Designing a nanobody against a Shewanella Fis family transcriptional regulator

The target is a Fis family transcriptional regulator from Shewanella, possibly a single domain of it: MRKSDKKIENTIRMVLTEVCERLKGEVVGFEWLTHKVNFNNVNQTLTITFMFDSFASLRSAKAALKTDEMAKEAANALAKQNIHLKNFVKQCHFDTDERNG

The starting binder is a 126-residue nanobody, numbered sequentially rather than by an antibody scheme: EVQLLESGGGLVQPGGSLRLSCAASGFTFSNYPMSWVRQAPGKGPEWVSGIKSKRGSTQYADSVQGRFTISRDNSKNTLYLQMNSLRAEDTAVYYCARHGSYQSGDPSDLSFIDSRGQGTLVTVSS

Predicted starting complex, target first:
């Protein structure tokens, strides 16, 4: 990993940690997030996965359009650090690791 | 400042039981999934058990499944580990650990843990 890639990675981690901290207080069931990125084209390849504690909380957040707001908030926060997602609607994913429970 | 303070360790005979506690402060405890991690002498850290922040769904390492029970009391900011049927191989320092809000998705080095306490020693010996 190049030094410039590590700096970009650290920026993404810092921004998304801050976004996650804020959203955990606002969105019931939201717990953590992660990202993937190809450093050759950050703006097009950065994806963010928001993880919920259950299918029920995820379904409720989607029905209330809170997942749309979460994606926009992450995109706006990244933009302040000059990371401009090409299509934040498609670059943000919402999931749960719940089994049949 | 995030603070995690483990207690309840000690010397116990094989087959015995111990209950570990972890007092959390400096963060909104109810918003964070938590784990217990242990480190035996001369070995690397090993994830033992995890619990989700609100619904309380639990996960266990195969080596402790059926013997250990993780729980939390969000009103008291406290994490617990009930350890039953203890074995010599359970001897380790046990750490209370907070899951990060951001996770890299690589669990092999416990990178999803962003804070841990100083630990409490459990010794299982006759």
């Amino acid at each position: 990993m190049r030094k410039s890639d590590k700096k970009i990675e650290n920026t993404i981690r810092m921004v998304l940690t801050e976004v996650c901290e804020r959203l955990k207080g606002e969105v019931v069931g939201f717990e953590w997030l992660t990202h993937k990125v190809n450093f050759n084209n950050v703006n097009q390849t950065l994806t963010i996965t928001f993880m919920f504690d259950s299918f029920a909380s995820l379904r409720s957040a989607k029905a209330a359009l809170k997942t749309d707001e979460m994606a926009k908030e992450a995109a706006n926060a990244l933009a302040k650090q000059n990371i401009h997602l090409k299509n934040f609607v498609k670059q943000c994913h919402f999931d749960t690791d719940e089994r049949n429970g | 400042e995030v603070q995690l303070l483990e207690s309840g360790g000690g010397l116990v005979q094989p087959g015995g039981s111990l209950r570990l506690s972890c007092a959390a402060s400096g963060f909104t405890f109810s918003n964070y999934p938590m784990s217990w991690v242990r480190q035996a002498p001369g070995k690397g850290p090993e994830w033992v058990s995890g619990i989700k922040s609100k619904r309380g769904s639990t996960q266990y390492a195969d080596s402790v499944q059926g013997r250990f029970t993780i729980s939390r009391d969000n009103s008291k900011n406290t994490l617990y580990l009930q350890m039953n049927s203890l074995r010599a191989e359970d001897t380790a320092v046990y750490y209370c650990a907070r899951h990060g809000s951001y996770q890299s998705g690589d669990p092999s080095d416990l990178s999803f843990i962003d804070s841990r306490g100083q630990g409490t020693l459990v010794t299982v010996s006759s």

The site on the target includes a helical face bearing R13, C20, E21 and K24, a strand from E31 to H35, and loops carrying the acidic D53, D97 and E98. The binder's CDR1 sits by the helix and the start of the strand, CDR2 faces the acidic loops, and CDR3 runs along the strand.

All structures and changes in binding described here are computed, not measured. Each variant is compared with the template, the best design so far, and every substitution is in the binder.

Problem: What happens when CDR3 receives G100->I and S101->D?

Solution: Predicted affinity decreases sharply. In the template, G100 grazes target W32, while S101 rests against target C20, hydrogen-bonds to E21 and K24, and pairs backbones with L33. The variant cannot be placed reliably. Crowding by isoleucine or repulsion between aspartate and target E21 could be responsible.

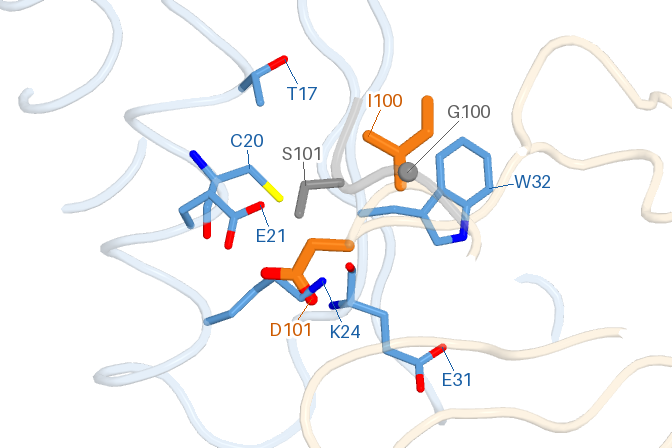
G100->I and S101->D laid onto the template's pose near target C20, E21, K24 and W32, with old side chains gray, new ones orange and target residues blue. These views use one predicted model apiece and draw its polar contacts as dashes; some don't hold up in repeat predictions, and the text doesn't count them.

Problem: How do K54->R and S57->R in CDR2 fare?

Solution: The modelled interface improves, and this variant becomes the template. Binder S57 has no steady partner, whereas R57 forms a salt bridge with target D97, hydrogen-bonds to the D53 backbone and lies against E98. Position 54 makes only glancing contact either way. A positive charge reaching the acidic loops is the likely benefit, though neither substitution is tested alone.

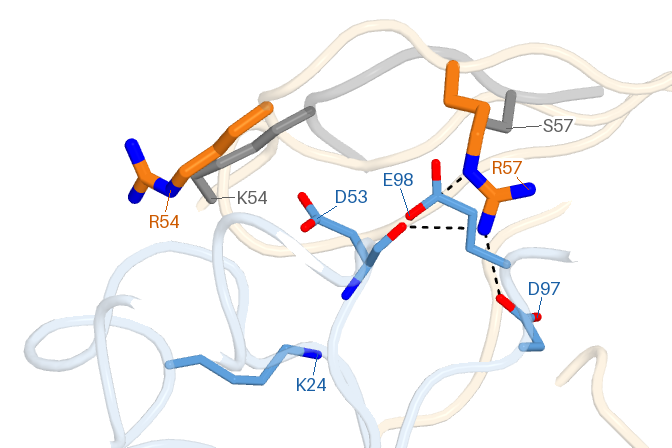
K54->R and S57->R with target K24, D53, D97 and E98.

Problem: What does Y32->N do in CDR1?

Solution: It ranks worse. Tyrosine's hydrogen bond to target E21 gives way to one from asparagine to target K24. Since a polar contact remains, the missing aromatic ring may be the cost.

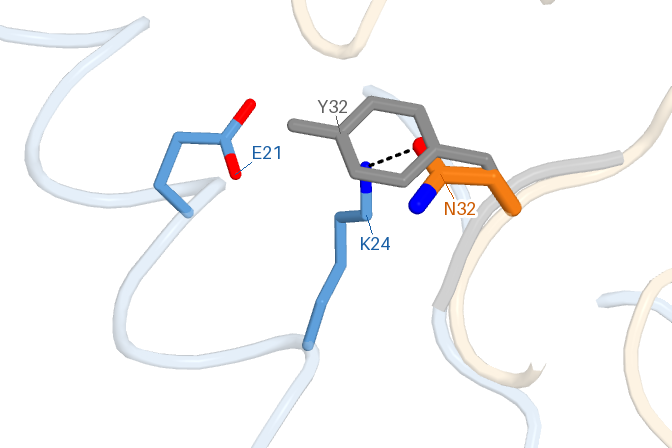
Y32->N beside target E21 and K24.

Problem: What follows from S104->F in CDR3?

Solution: A large predicted loss follows. Serine only brushes target R13 and T34, while phenylalanine presses against R13 and H35. Meanwhile, binder R57 loses its bonds to target D53 and D97, suggesting that the ring shifts the whole binder.

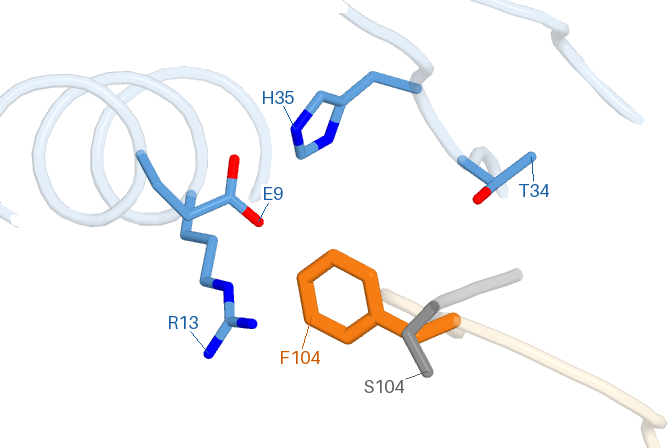
S104->F among target E9, R13, T34 and H35.

Problem: How does R55->W in CDR2, with G105->Y in CDR3, compare?

Solution: The pair is predicted to be neutral, so the template stays. Tryptophan keeps arginine's packing against target D53 and trades a hydrogen bond to target S54 for packing against target S57, perhaps an even exchange. Position 105 skims target T34 before and after.

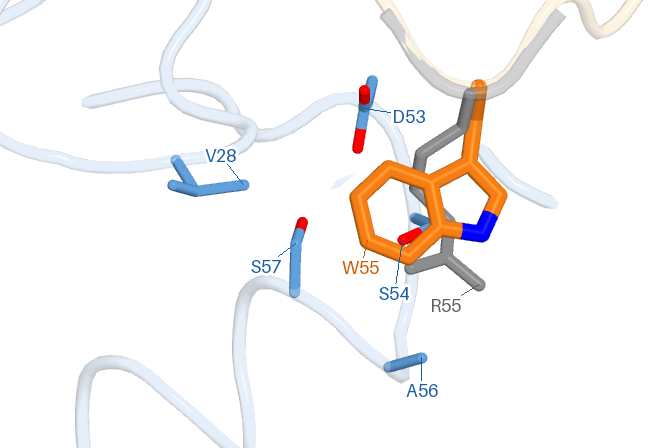
R55->W with target V28, D53, S54 and S57.

Problem: What is the effect of P33->G in CDR1?

Solution: Predicted affinity increases, and G33 joins the template. Proline sits against target E31, which glycine hardly reaches. The contacts do not explain the gain, though a more flexible backbone may let the loop settle better.

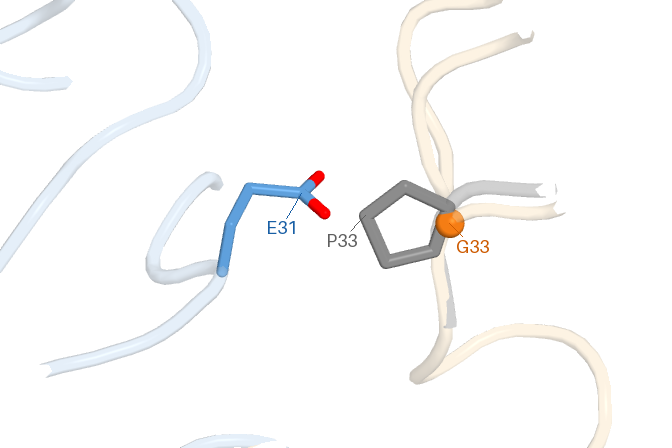
P33->G next to target E31.

Problem: And what of S53->G in CDR2?

Solution: It is predicted to be deleterious. Serine hydrogen-bonds to target E31 through both backbone and side chain, while glycine retains only faint contact. The small hydroxyl appears well suited to holding that carboxylate.

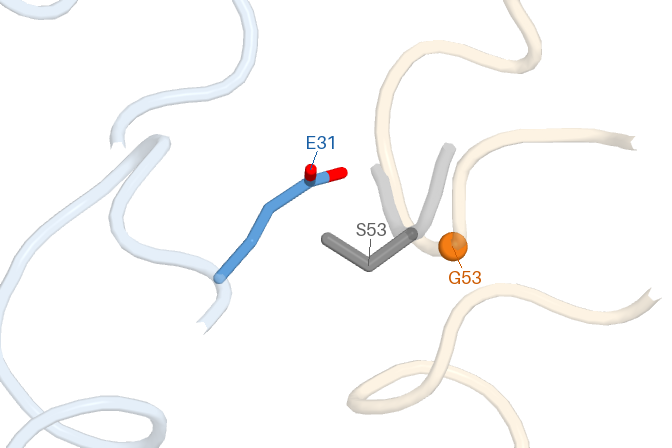
S53->G next to target E31.

Problem: Where does N31->W in CDR1 rank?

Solution: It ranks about level and is not kept. Both residues lie against target K24 and bond to it through their backbone. Tryptophan adds packing with target G25 and binder R54 meets target V28, but binder S101 loses its hydrogen bond to target K24. These changes may cancel.

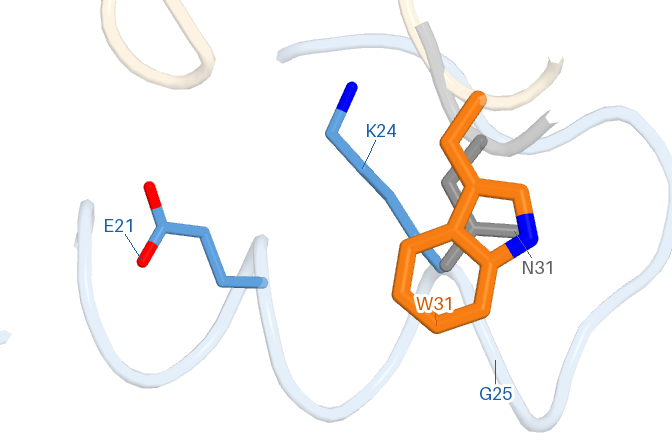
N31->W with target E21, K24 and G25.

Problem: What if K52->R accompanies S53->G in CDR2?

Solution: The modelled interface deteriorates greatly. K52 forms a salt bridge with target D97 and nestles against E31 and D53, whereas R52 only grazes target E31, W32 and D97. Position 53 loses its side-chain bond to target E31, although binder Y102 gains contact with target T17. Because S53->G alone costs less, arginine probably adds to the damage.

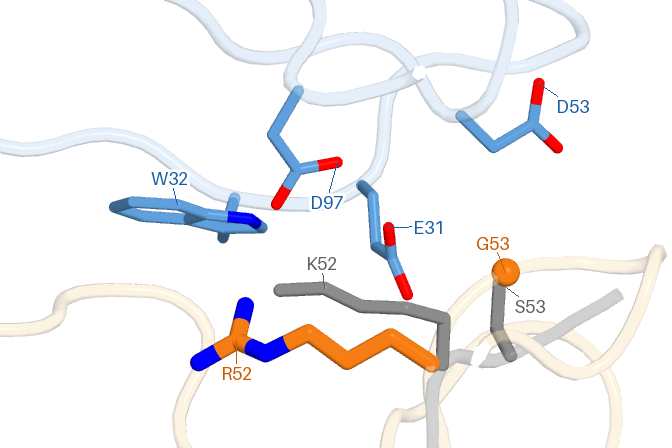
K52->R and S53->G near target E31, W32, D53 and D97, with the template laid onto the variant's pose.

Problem: How does CDR3 respond to S104->Y?

Solution: The variant ranks far worse. Tyrosine leans on target R13, which serine scarcely contacts. Together with the phenylalanine result, this suggests that an aromatic ring fits poorly here, with or without a hydroxyl.

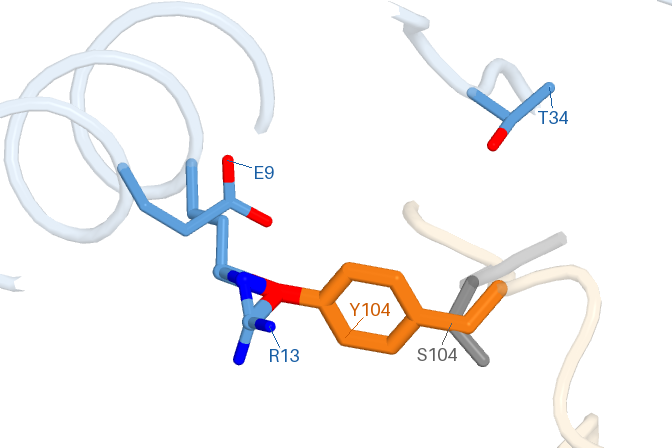
S104->Y with target E9, R13 and T34.

Problem: What comes of G33->L in CDR1 with G105->K in CDR3?

Solution: Predicted affinity decreases steeply. The template's glycines lightly touch target E31 and T34, respectively, and the variant has no dependable pose. Either larger side chain might disturb the fit, but their effects cannot be separated.

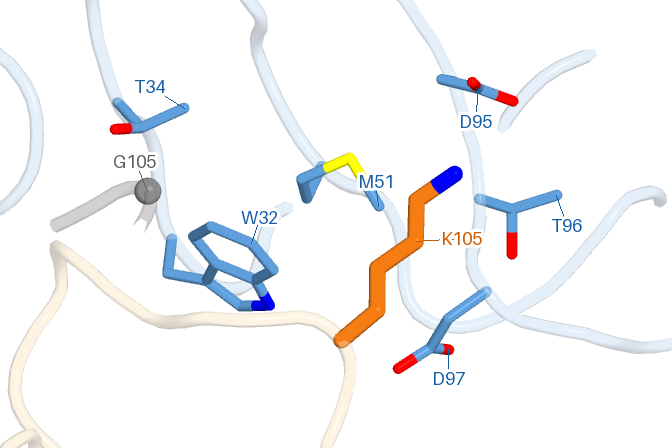
G105->K laid onto the template's pose near target W32, T34, D95 and D97.

Problem: What do S101->M and Q103->M do to CDR3?

Solution: They are predicted to be strongly deleterious. Both original residues make backbone-to-backbone hydrogen bonds with target L33, as neighboring strands do in a sheet. Q103 also lies against target W32 and bonds through its backbone to T34. No trustworthy pose emerges with the methionines, perhaps because this pairing depends on the side chains fitting too.

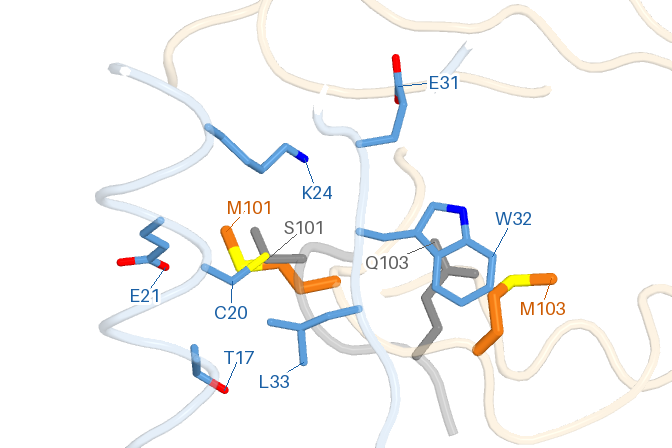
S101->M and Q103->M with target C20, K24, W32 and L33.

Problem: How does K52->R in CDR2 fare alongside G105->E in CDR3?

Solution: The predicted loss is large. Arginine keeps the salt bridge to target D97 and adds one to E31, but loses lysine's packing against D53. Position 105 goes from skimming target T34 to resting on target K36. These contacts do not readily explain the loss, and they show that an extra salt bridge guarantees little.

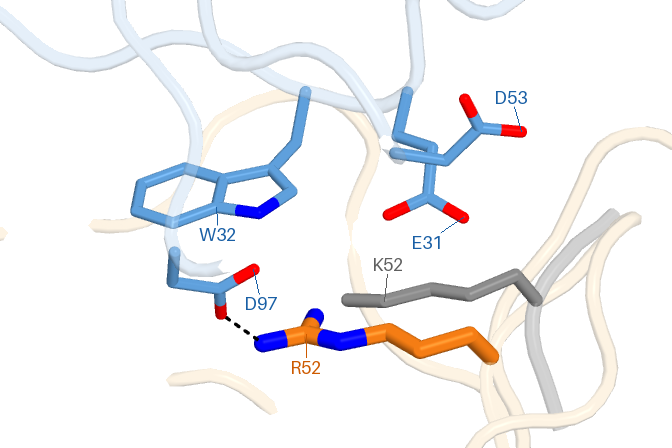
K52->R among target E31, W32, D53 and D97.

Problem: What results from K52->N in CDR2 plus Q103->W in CDR3?

Solution: This variant ranks far worse. It lacks a reliable pose, so its contacts are unknown. Asparagine cannot reproduce lysine's salt bridge to target D97, and tryptophan may be too bulky where glutamine meets target W32. Either could account for the result.

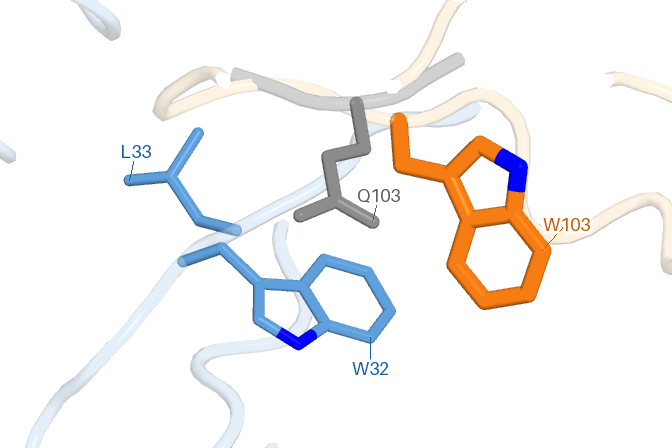
Q103->W beside target W32 and L33.

Problem: What changes with N31->K in CDR1 and R57->T in CDR2?

Solution: Predicted affinity decreases. K31 preserves asparagine's contacts with target K24, and binder R54 gains packing with target V28. Threonine, however, loses arginine's hold on target D53, D97 and E98. That seems the likelier cause, since threonine is short and uncharged.

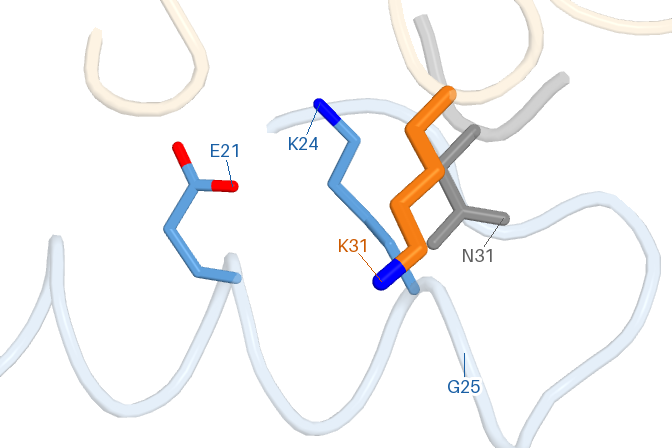
N31->K with target E21, K24 and G25.

Problem: How do Y32->F in CDR1 and R55->S in CDR2 fare together?

Solution: They bring a predicted gain, and both enter the template. Phenylalanine gives up the hydrogen bond to target E21 and only brushes K24 and E31. Serine keeps arginine's packing against target D53 and adds hydrogen bonds to it. Elsewhere, the backbones of binder G33 and R54 bond to target E31 and D53, respectively, and packing against E31 passes from binder K52 to S53. The loops may be settling closer, but neither substitution can be credited alone.

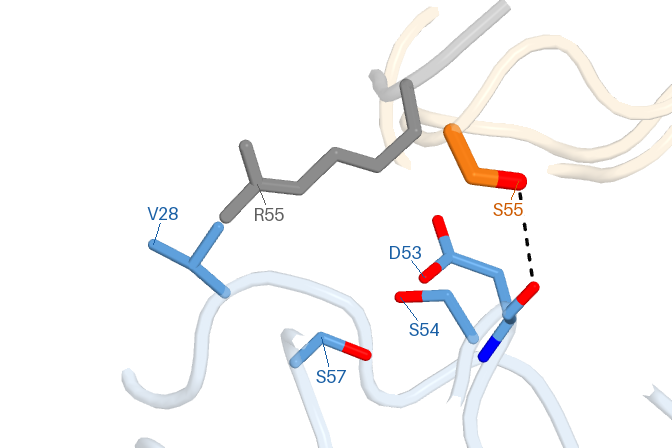
R55->S with target V28, D53, S54 and S57.

The best design carries Y32->F, P33->G, K54->R, R55->S and S57->R. It ranks far better than the start, and its interface is predicted with confidence.

Its sequence is: EVQLLESGGGLVQPGGSLRLSCAASGFTFSNFGMSWVRQAPGKGPEWVSGIKSRSGRTQYADSVQGRFTISRDNSKNTLYLQMNSLRAEDTAVYYCARHGSYQSGDPSDLSFIDSRGQGTLVTVSS

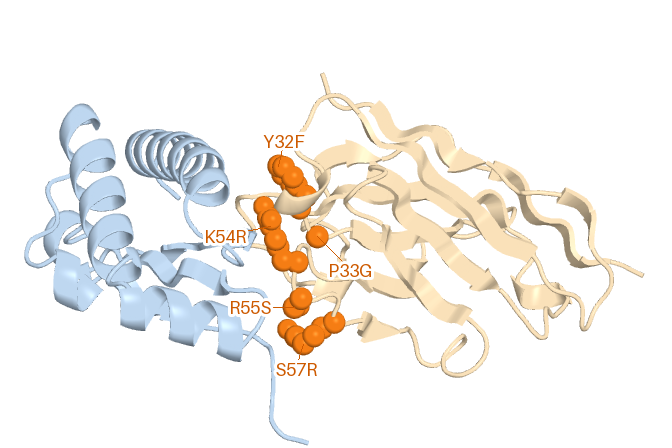
The whole final complex, with the target pale blue, the binder pale orange and side chains that differ from the start as orange spheres.

The predictions favor a binder whose CDR2 meets the target's acidic residues with positive charges and small hydrogen-bonding groups. Lysine at 52 bridges target E31 and D97, arginine at 57 reaches target D53, D97 and E98, and serines at 53 and 55 bond to target E31 and D53. In CDR1, they favor glycine at 33 and apparently an aromatic ring at 32, while position 31 holds target K24 through its backbone and tolerates a larger side chain.

In CDR3, the favored arrangement keeps S101 and Q103 paired with the target strand, and the untested Y102 against target R13 and L33 to H35. The predictions argue against aromatic rings at 104, asparagine at 32 and glycine at 53. Replacing K52, R57, G100, S101 or Q103 also looks costly, although that evidence comes only from paired substitutions.